Student: The target is a bacterial MOSC domain-containing protein: MIMGKIVSIVYRPDSVPAKPADHFSRVPLQAATLVTDYGIEGDRKGGNPSRNLNIMAQETMSELASEGFAAQPGAMGEQIVIGELGENFNQLPEGTQLKIGAQAVVELTSPRTGCERFEAIQKKDPKDAVRRLGMMARVVQGGPIQIGDAVTVLQDVRVRHD

The starting design is a 70-residue minibinder: DLPTNFDSPEDFLDYMDRIEDYINADEFVELVKAAKKSGVLTEDVVKVLFEEFVYSERLKKRILKVYNGN

Computed backbone of the complex, before any changes:
């Protein structure tokens, strides 16, 4: 069983101006509500089927920072950073469910492989960070989350469907 | 998991605004193909894509090929 904790939460509310060319406009949160099949309540980037959130490991962000990527909260286009899971986060199978805090459950659905804005903002090729740009996740069970909440792997679900 | 059709130019562009941080160039092109198949990939939509969503010349060329029927 792998256990970690939430170290960063960011989102893009409606109050944030249009997207700038040189950074992801994100607002940090101490606490948030995850909404089933949506993502973070109030996030303009939520509501995409199977791609509600991008989740990254703190260890991966530190590694990328040492390679010259900007890695402050939100800089990689992520919403949630989990610490203390170690290097294993990037290798968790698709379908793996994570319990966050007391109620929330997310399902890791696919690797995030980059985007146009990532290249423009970071001035780096996503191929320089293969398998390290996070995992897309779907909110299976909504609920409150906050910085410091425990994150536990519920089960290995690589063959789980429907 | 990505849509294969769109009801209007506005629906396509709204979706692109939400999804753009989570798709790579190949997925971007597949969405543009879906928009063309749906009849919503107009000249004005392509202009918005180039102004707001596309940052590389190689993706721009790929989108132009879809728009022009190549």
């Amino acid at each position: 069983m792998i256990m970690g904790k939430i170290v960063s939460i960011v989102y893009r509310p409606d109050s944030v101006p249009a997207k700038p060319a040189d950074h992801f406009s994100r607002v940090p949160l101490q606490a948030a509500t995850l909404v089933t099949d949506y993502g973070i309540e109030g996030d303009r980037k939520g509501g995409n089927p199977s791609r509600n959130l991008n989740i990254m490991a703190q260890e991966t962000m530190s590694e990328l920072a040492s390679e010259g990527f900007a890695a402050q909260p939100g800089a990689m286009g992520e919403q949630i950073v989990i610490g203390e899971l170690g290097e294993n986060f990037n290798q968790l199978p698709e379908g793996t469910q994570l319990k966050i805090g007391a109620q929330a459950v997310v399902e890791l659905t696919s690797p995030r492989t980059g985007c146009e804005r990532f290249e423009a903002i970071q001035k780096k090729d996503p191929k320089d960070a293969v398998r390290r740009l996070g995992m897309m996740a779907r909110v299976v069970q909504g609920g409150p989350i906050q910085i410091g909440d425990a994150v536990t792997v519920l089960q290995d679900v690589r063959v789980r469907h429907d | 998991d990505l849509p294969t059709n769109f009801d209007s130019p506005e629906d396509f562009l709204d979706y692109m605004d939400r999804i753009e941080d989570y798709i790579n160039a190949d997925e971007f092109v597949e969405l543009v193909k879906a928009a063309k198949k749906s009849g919503v990939l107009t000249e004005d939509v392509v202009k918005v894509l180039f102004e707001e969503f596309v940052y590389s010349e190689r993706l721009k060329k790929r989108i132009l090929k879809v728009y022009n029927g190549n």

Where do they meet?

Tutor: Mostly on target loops rich in positive charge, including K19, R26, R44, K45 and R51, and along the stretch from R112 to A120. The binder faces them with the end of its first helix and its loops. Every structure and outcome here is computed, with nothing measured. Each trial is compared with the baseline, the best design so far.

Student: The first trial makes the replacements R18M and I19M. Binder R18 hydrogen-bonds through its backbone to target N48, and I19 lies against target N48 and R51.

Tutor: The pair ranks far worse. M19 keeps similar contacts, while M18 rests on target G46, G47 and N48 without the hydrogen bond. Binder E20 also loses its salt bridge to target K45. Those polar losses may explain the drop.

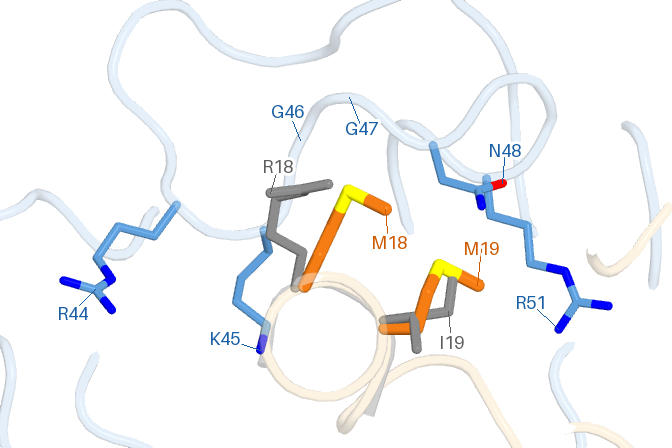
R18M and I19M near target K45, N48 and R51, with old side chains gray, new ones orange and target residues blue. Each close-up shows one of several predicted models, with close polar atoms joined by dashes; the text goes by what most predictions agree on, which may be fewer bonds.

Student: What about E52D? The backbone of E52 bonds to target K19.

Tutor: It is predicted to be tolerated, ranking about level, so the baseline stays. The bond persists, as one might expect of a backbone contact.

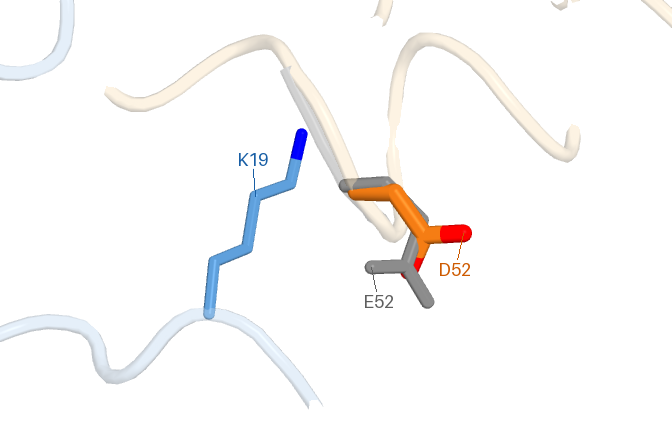
E52D beside target K19.

Student: Next come Y55K and G69S. Y55 touches target E116, R117 and A120, hydrogen-bonding to the first two; G69 has no steady contact.

Tutor: This ranks better and becomes the baseline. K55 keeps only the backbone bond to E116, and S69 stays off the target. Binder Y22 gains hydrogen bonds to target R26 and G77, and binder R18 to target G46. The central loop may settle more favorably, but neither replacement can be credited alone.

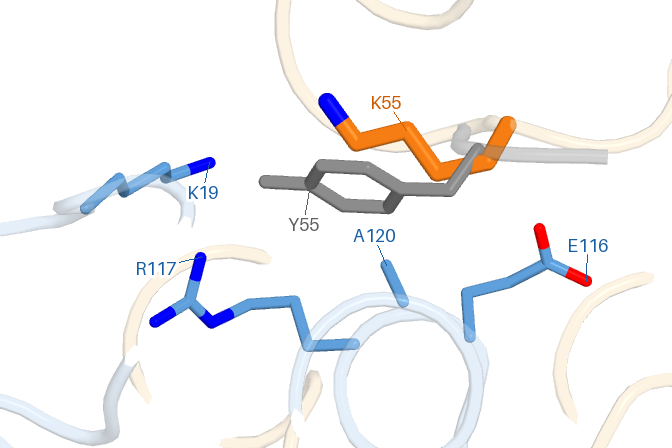
Y55K with target E116, R117 and A120.

Student: And N24Y with E27H? Binder N24 hydrogen-bonds to target T113 and G114, and E27 forms a salt bridge with target R51.

Tutor: They underperform badly in silico, and the binder has no reliable placement. Added bulk or lost charge could be responsible.

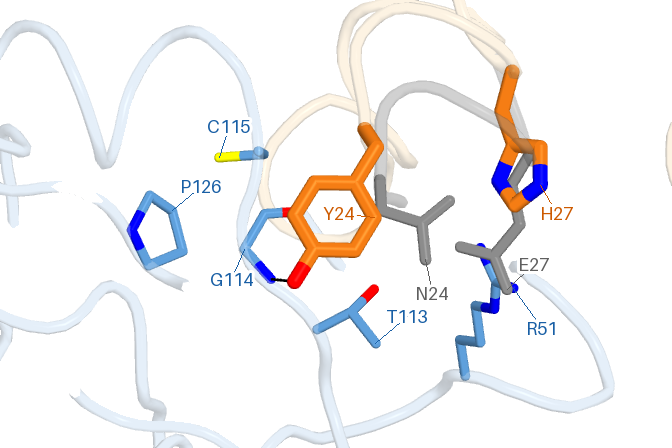
N24Y and E27H near target R51, T113 and G114.

Student: Then D1L and Y22M. D1 bonds to target S50 and R51. Y22 nestles among target K45, N54, R112 and M136, hydrogen-bonding to R26, Q79 and G77.

Tutor: They are predicted to impair binding severely. L1 only grazes S50. M22 contacts target R51 and M136 but, having no hydroxyl, loses tyrosine's side-chain hydrogen bonds. Both positions give up polar contacts, so either could matter.

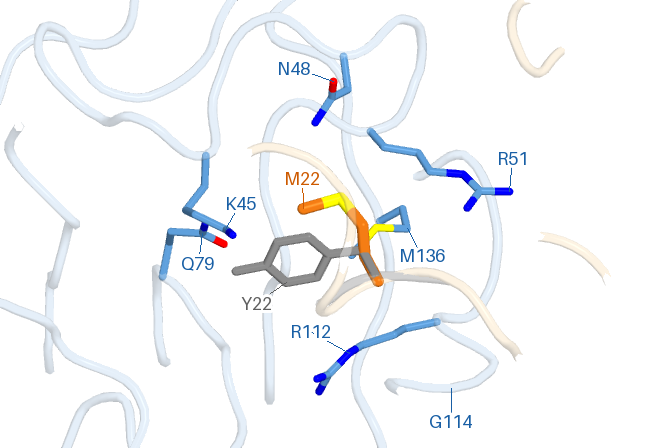
Y22M among target K45, R51, Q79 and M136.

Student: How do D21F and E52N fare? D21 forms salt bridges with target R26, K45 and R117; E52 has its backbone bond to target K19.

Tutor: Far worse in rank, with no dependable pose. I suspect the loss of an acid surrounded by positive charges, though D21F is not tested alone.

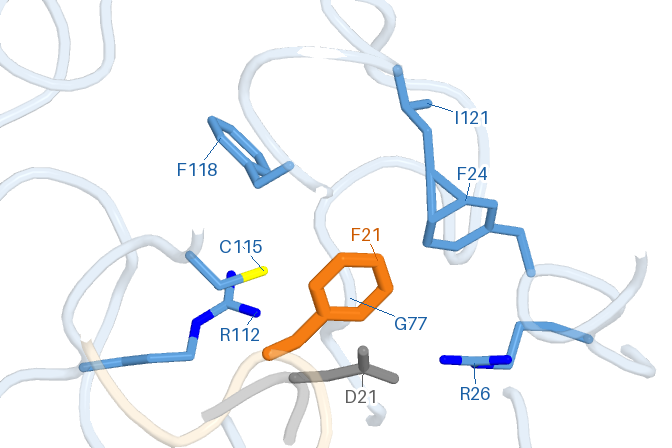
D21F near target F24, R26 and R112.

Student: Consider K55H and L59R. Both old residues meet target E116, K55 through its backbone and L59 by packing.

Tutor: The design ranks worse. H55 keeps the backbone bond and R59 adds a salt bridge to E116, but binder D21 loses its bridge to target R117. A new charge pair may not repay a disturbance elsewhere.

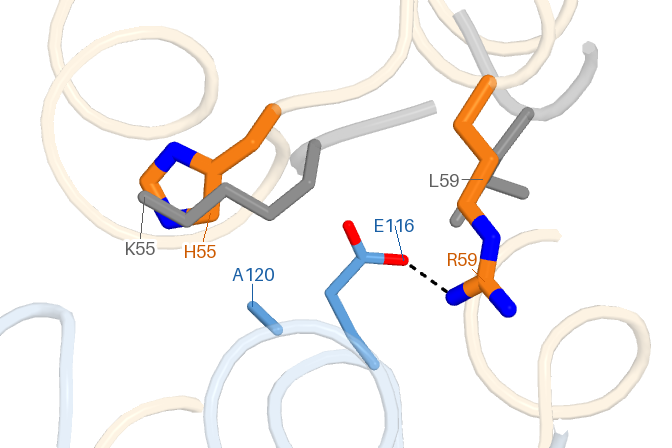
L59R and K55H by target E116 and A120.

Student: What of I23E with E27G? I23 brushes target R51 and G114 through E116, while E27 pairs with R51.

Tutor: They are predicted to be highly damaging, leaving the pose uncertain. Glycine removes the salt bridge and tends to weaken helices, though E23 could contribute too.

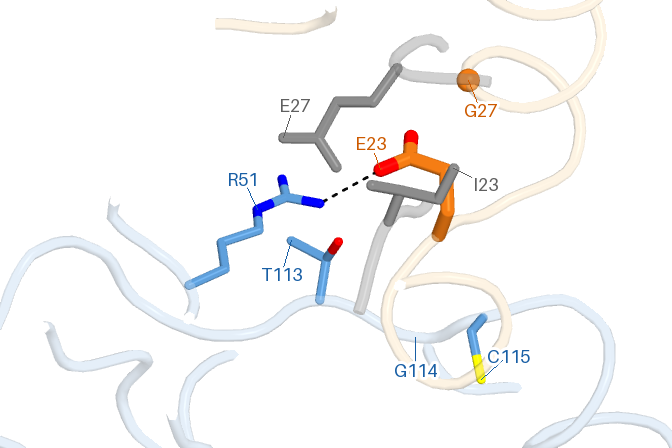
I23E and E27G near target R51, G114 and C115.

Student: And E27W alone, replacing that same partner of target R51?

Tutor: It ranks far worse, again without a trustworthy pose. This isolates position 27 and suggests that the glutamate's pairing with R51 helps hold the binder in place.

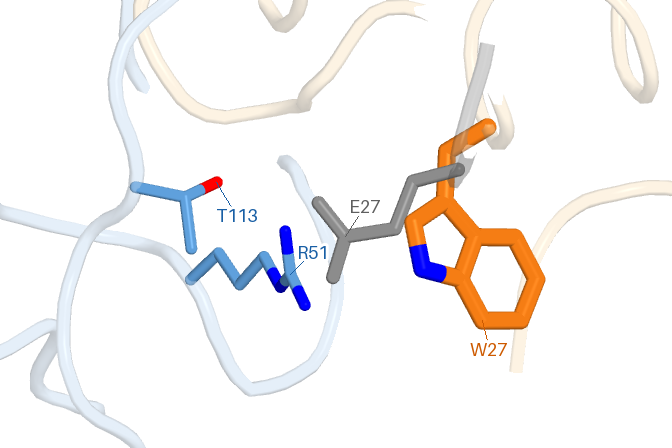
E27W beside target R51 and T113.

Student: Now N24Q and S56R. N24 bonds to target T113 and G114, and the S56 backbone to target E116.

Tutor: The pair underperforms heavily in silico, and no clear arrangement emerges. Both side chains grow, so crowding is plausible but unconfirmed.

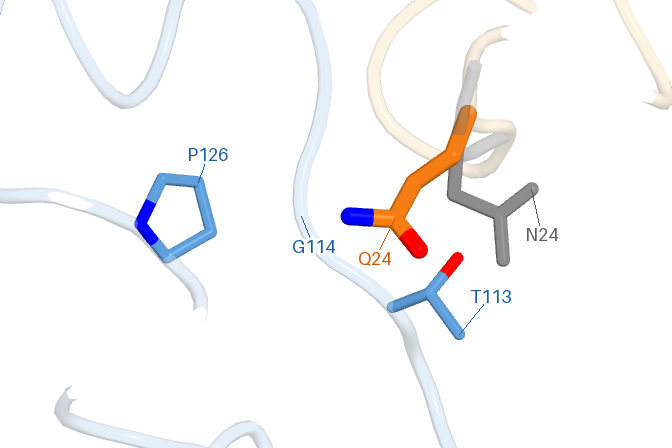
N24Q near target T113 and G114.

Student: D1I and E27D alter both acids that pair with target R51. What happens?

Tutor: They rank far worse, with no convincing placement. Aspartate keeps the charge but may fall short of R51; the loss of D1 prevents a firm conclusion.

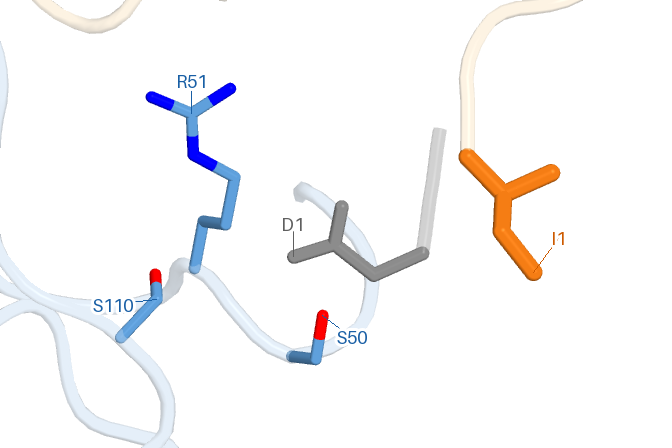
D1I near target S50 and R51.

Student: How about E20D? E20 lies against target K19 and R117 and forms salt bridges with K19 and K45.

Tutor: It is predicted to improve binding and becomes the baseline. D20 keeps both bridges but sheds the packing. Binder F53 now rests on target K19, while binder E52 loses its bond there. The shorter acid may hold the same charge pairs with less flexibility to give up.

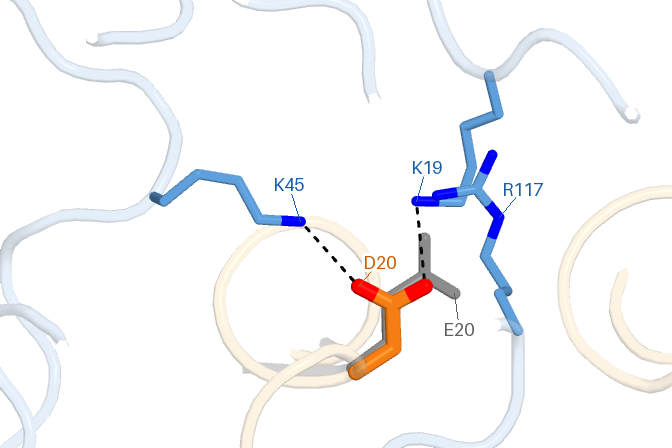
E20D with target K19, K45 and R117.

Student: Next are D1M and D17E. D1 bonds to target S50 and R51, and D17 forms salt bridges with target R12, K19 and R44.

Tutor: These rank worse. M1 hardly reaches S50, E17 loses R44, and binder N24 loses its bond to target T113. The missing salt bridges are a likely cause, though the replacements cannot be separated.

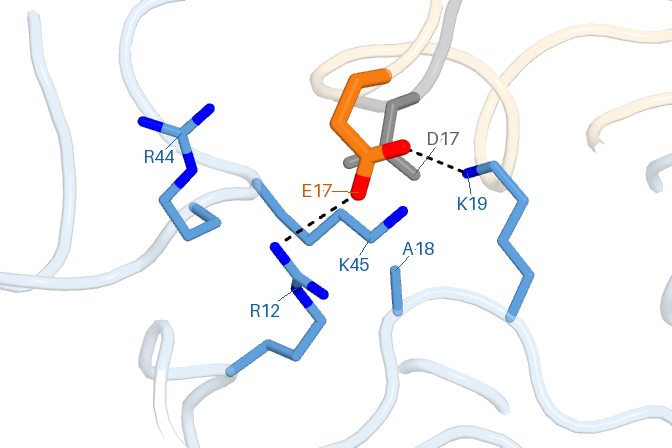
D17E among target R12, K19 and R44.

Student: What does L59F do, where leucine leans on target E116?

Tutor: It underperforms in silico. F59 still leans on E116, but the bond from binder N24 to target T113 disappears. The larger ring may nudge the interface.

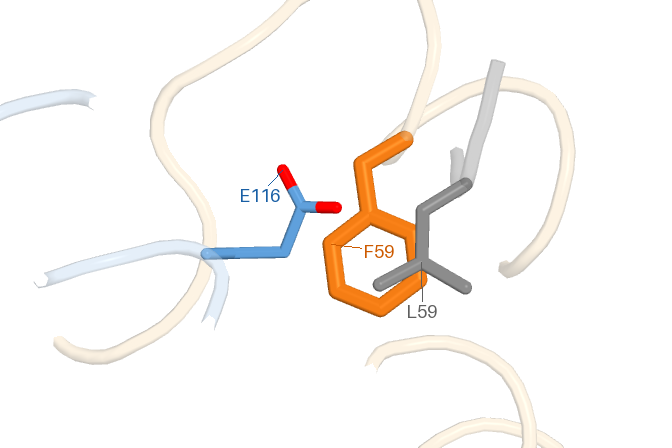
L59F against target E116.

Student: And D1L with N24L? D1 bonds to target S50 and R51, and N24 to target T113.

Tutor: The combination is predicted to be very damaging. L1 makes no lasting contact, and L24 sits against target T113 and G114 without the hydrogen bond. Nonpolar contact seems a poor substitute for the lost bonds.

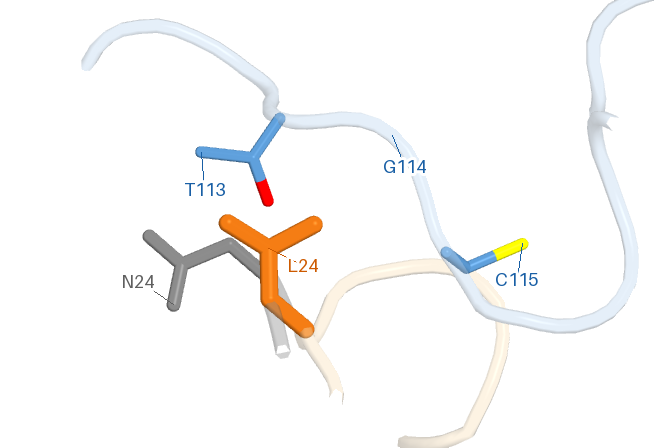
N24L by target T113, G114 and C115.

Student: What about D11E? D11 has no steady target contact.

Tutor: It ranks about the same, and the baseline stays. E11 also remains clear of the target, which probably explains it.

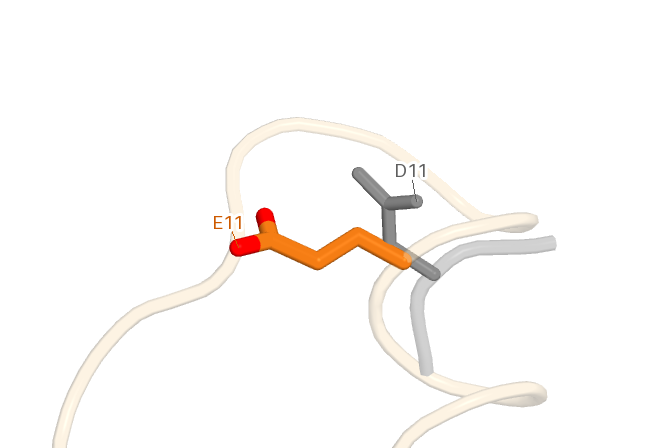
D11E, with no target residue close enough to draw.

Student: Then Y22R and V54A. Y22 bonds to target R26, G77 and Q79, while binder V54 only skims target E116.

Tutor: They are predicted to impair binding. A54 still skims E116. R22 keeps Q79 and bonds to the backbone of target K45, R51 and N52, but loses R26, G77 and some packing. Positive charge may suit this basic pocket poorly.

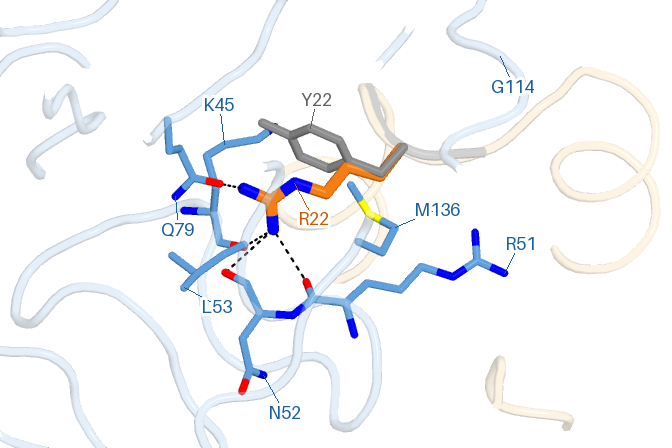
Y22R among target K45, R51, N52 and Q79.

Student: And Y22I alone, in that same pocket?

Tutor: It ranks far worse. I22 touches target R51 and M136 but loses the bonds to R26, G77 and Q79, and binder D1 loses its bridge to R51. All the variants here suggest that the pocket favors tyrosine's combination of ring and hydroxyl.

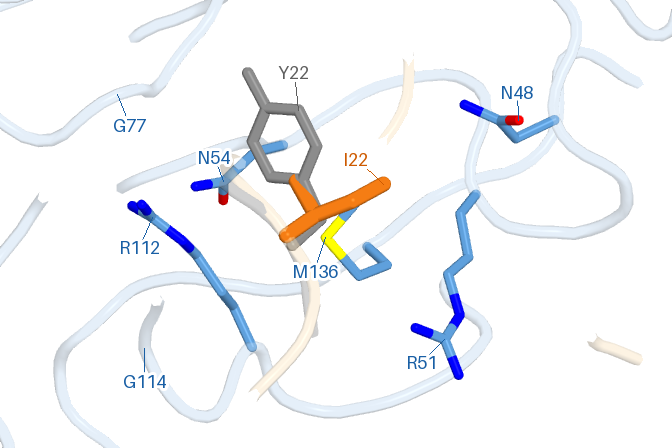
Y22I near target R51, N54 and M136.

Student: Which design is best overall?

Tutor: The one carrying Y55K, G69S and E20D, which ranks far better than the start and has a confidently predicted interface: DLPTNFDSPEDFLDYMDRIDDYINADEFVELVKAAKKSGVLTEDVVKVLFEEFVKSERLKKRILKVYNSN

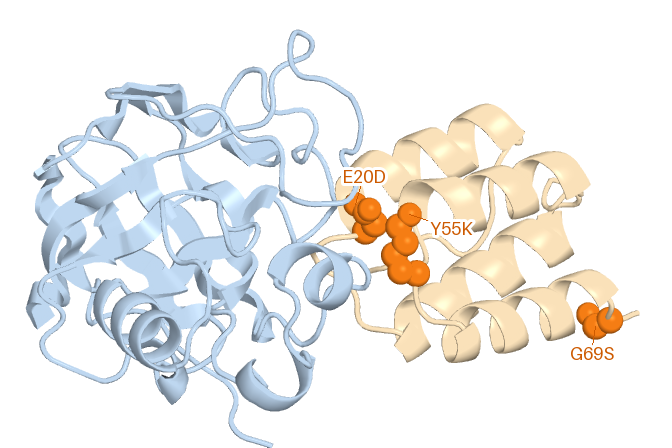
The final complex, with the target pale blue, the binder pale orange and the changed side chains as orange spheres.

Student: So what does this target want?

Tutor: The predictions favor acids facing its positive charges: binder D17 toward target R12, K19 and R44, D20 toward K19 and K45, D21 toward R26, K45 and R117, and D1 and E27 toward R51. Length seems to matter, with aspartate preferred at 20 and perhaps glutamate at 27. They also favor tyrosine at 22, a small polar residue at 24 beside target T113, and leucine at 59 against target E116.

The evidence is firmest at binder positions 20, 22, 27 and 59, where single replacements shift the ranking. Positions 11 and 52 accept either acid. Avoid trading the interface acids or Y22 for nonpolar side chains, and avoid extra bulk at 59 and probably 24.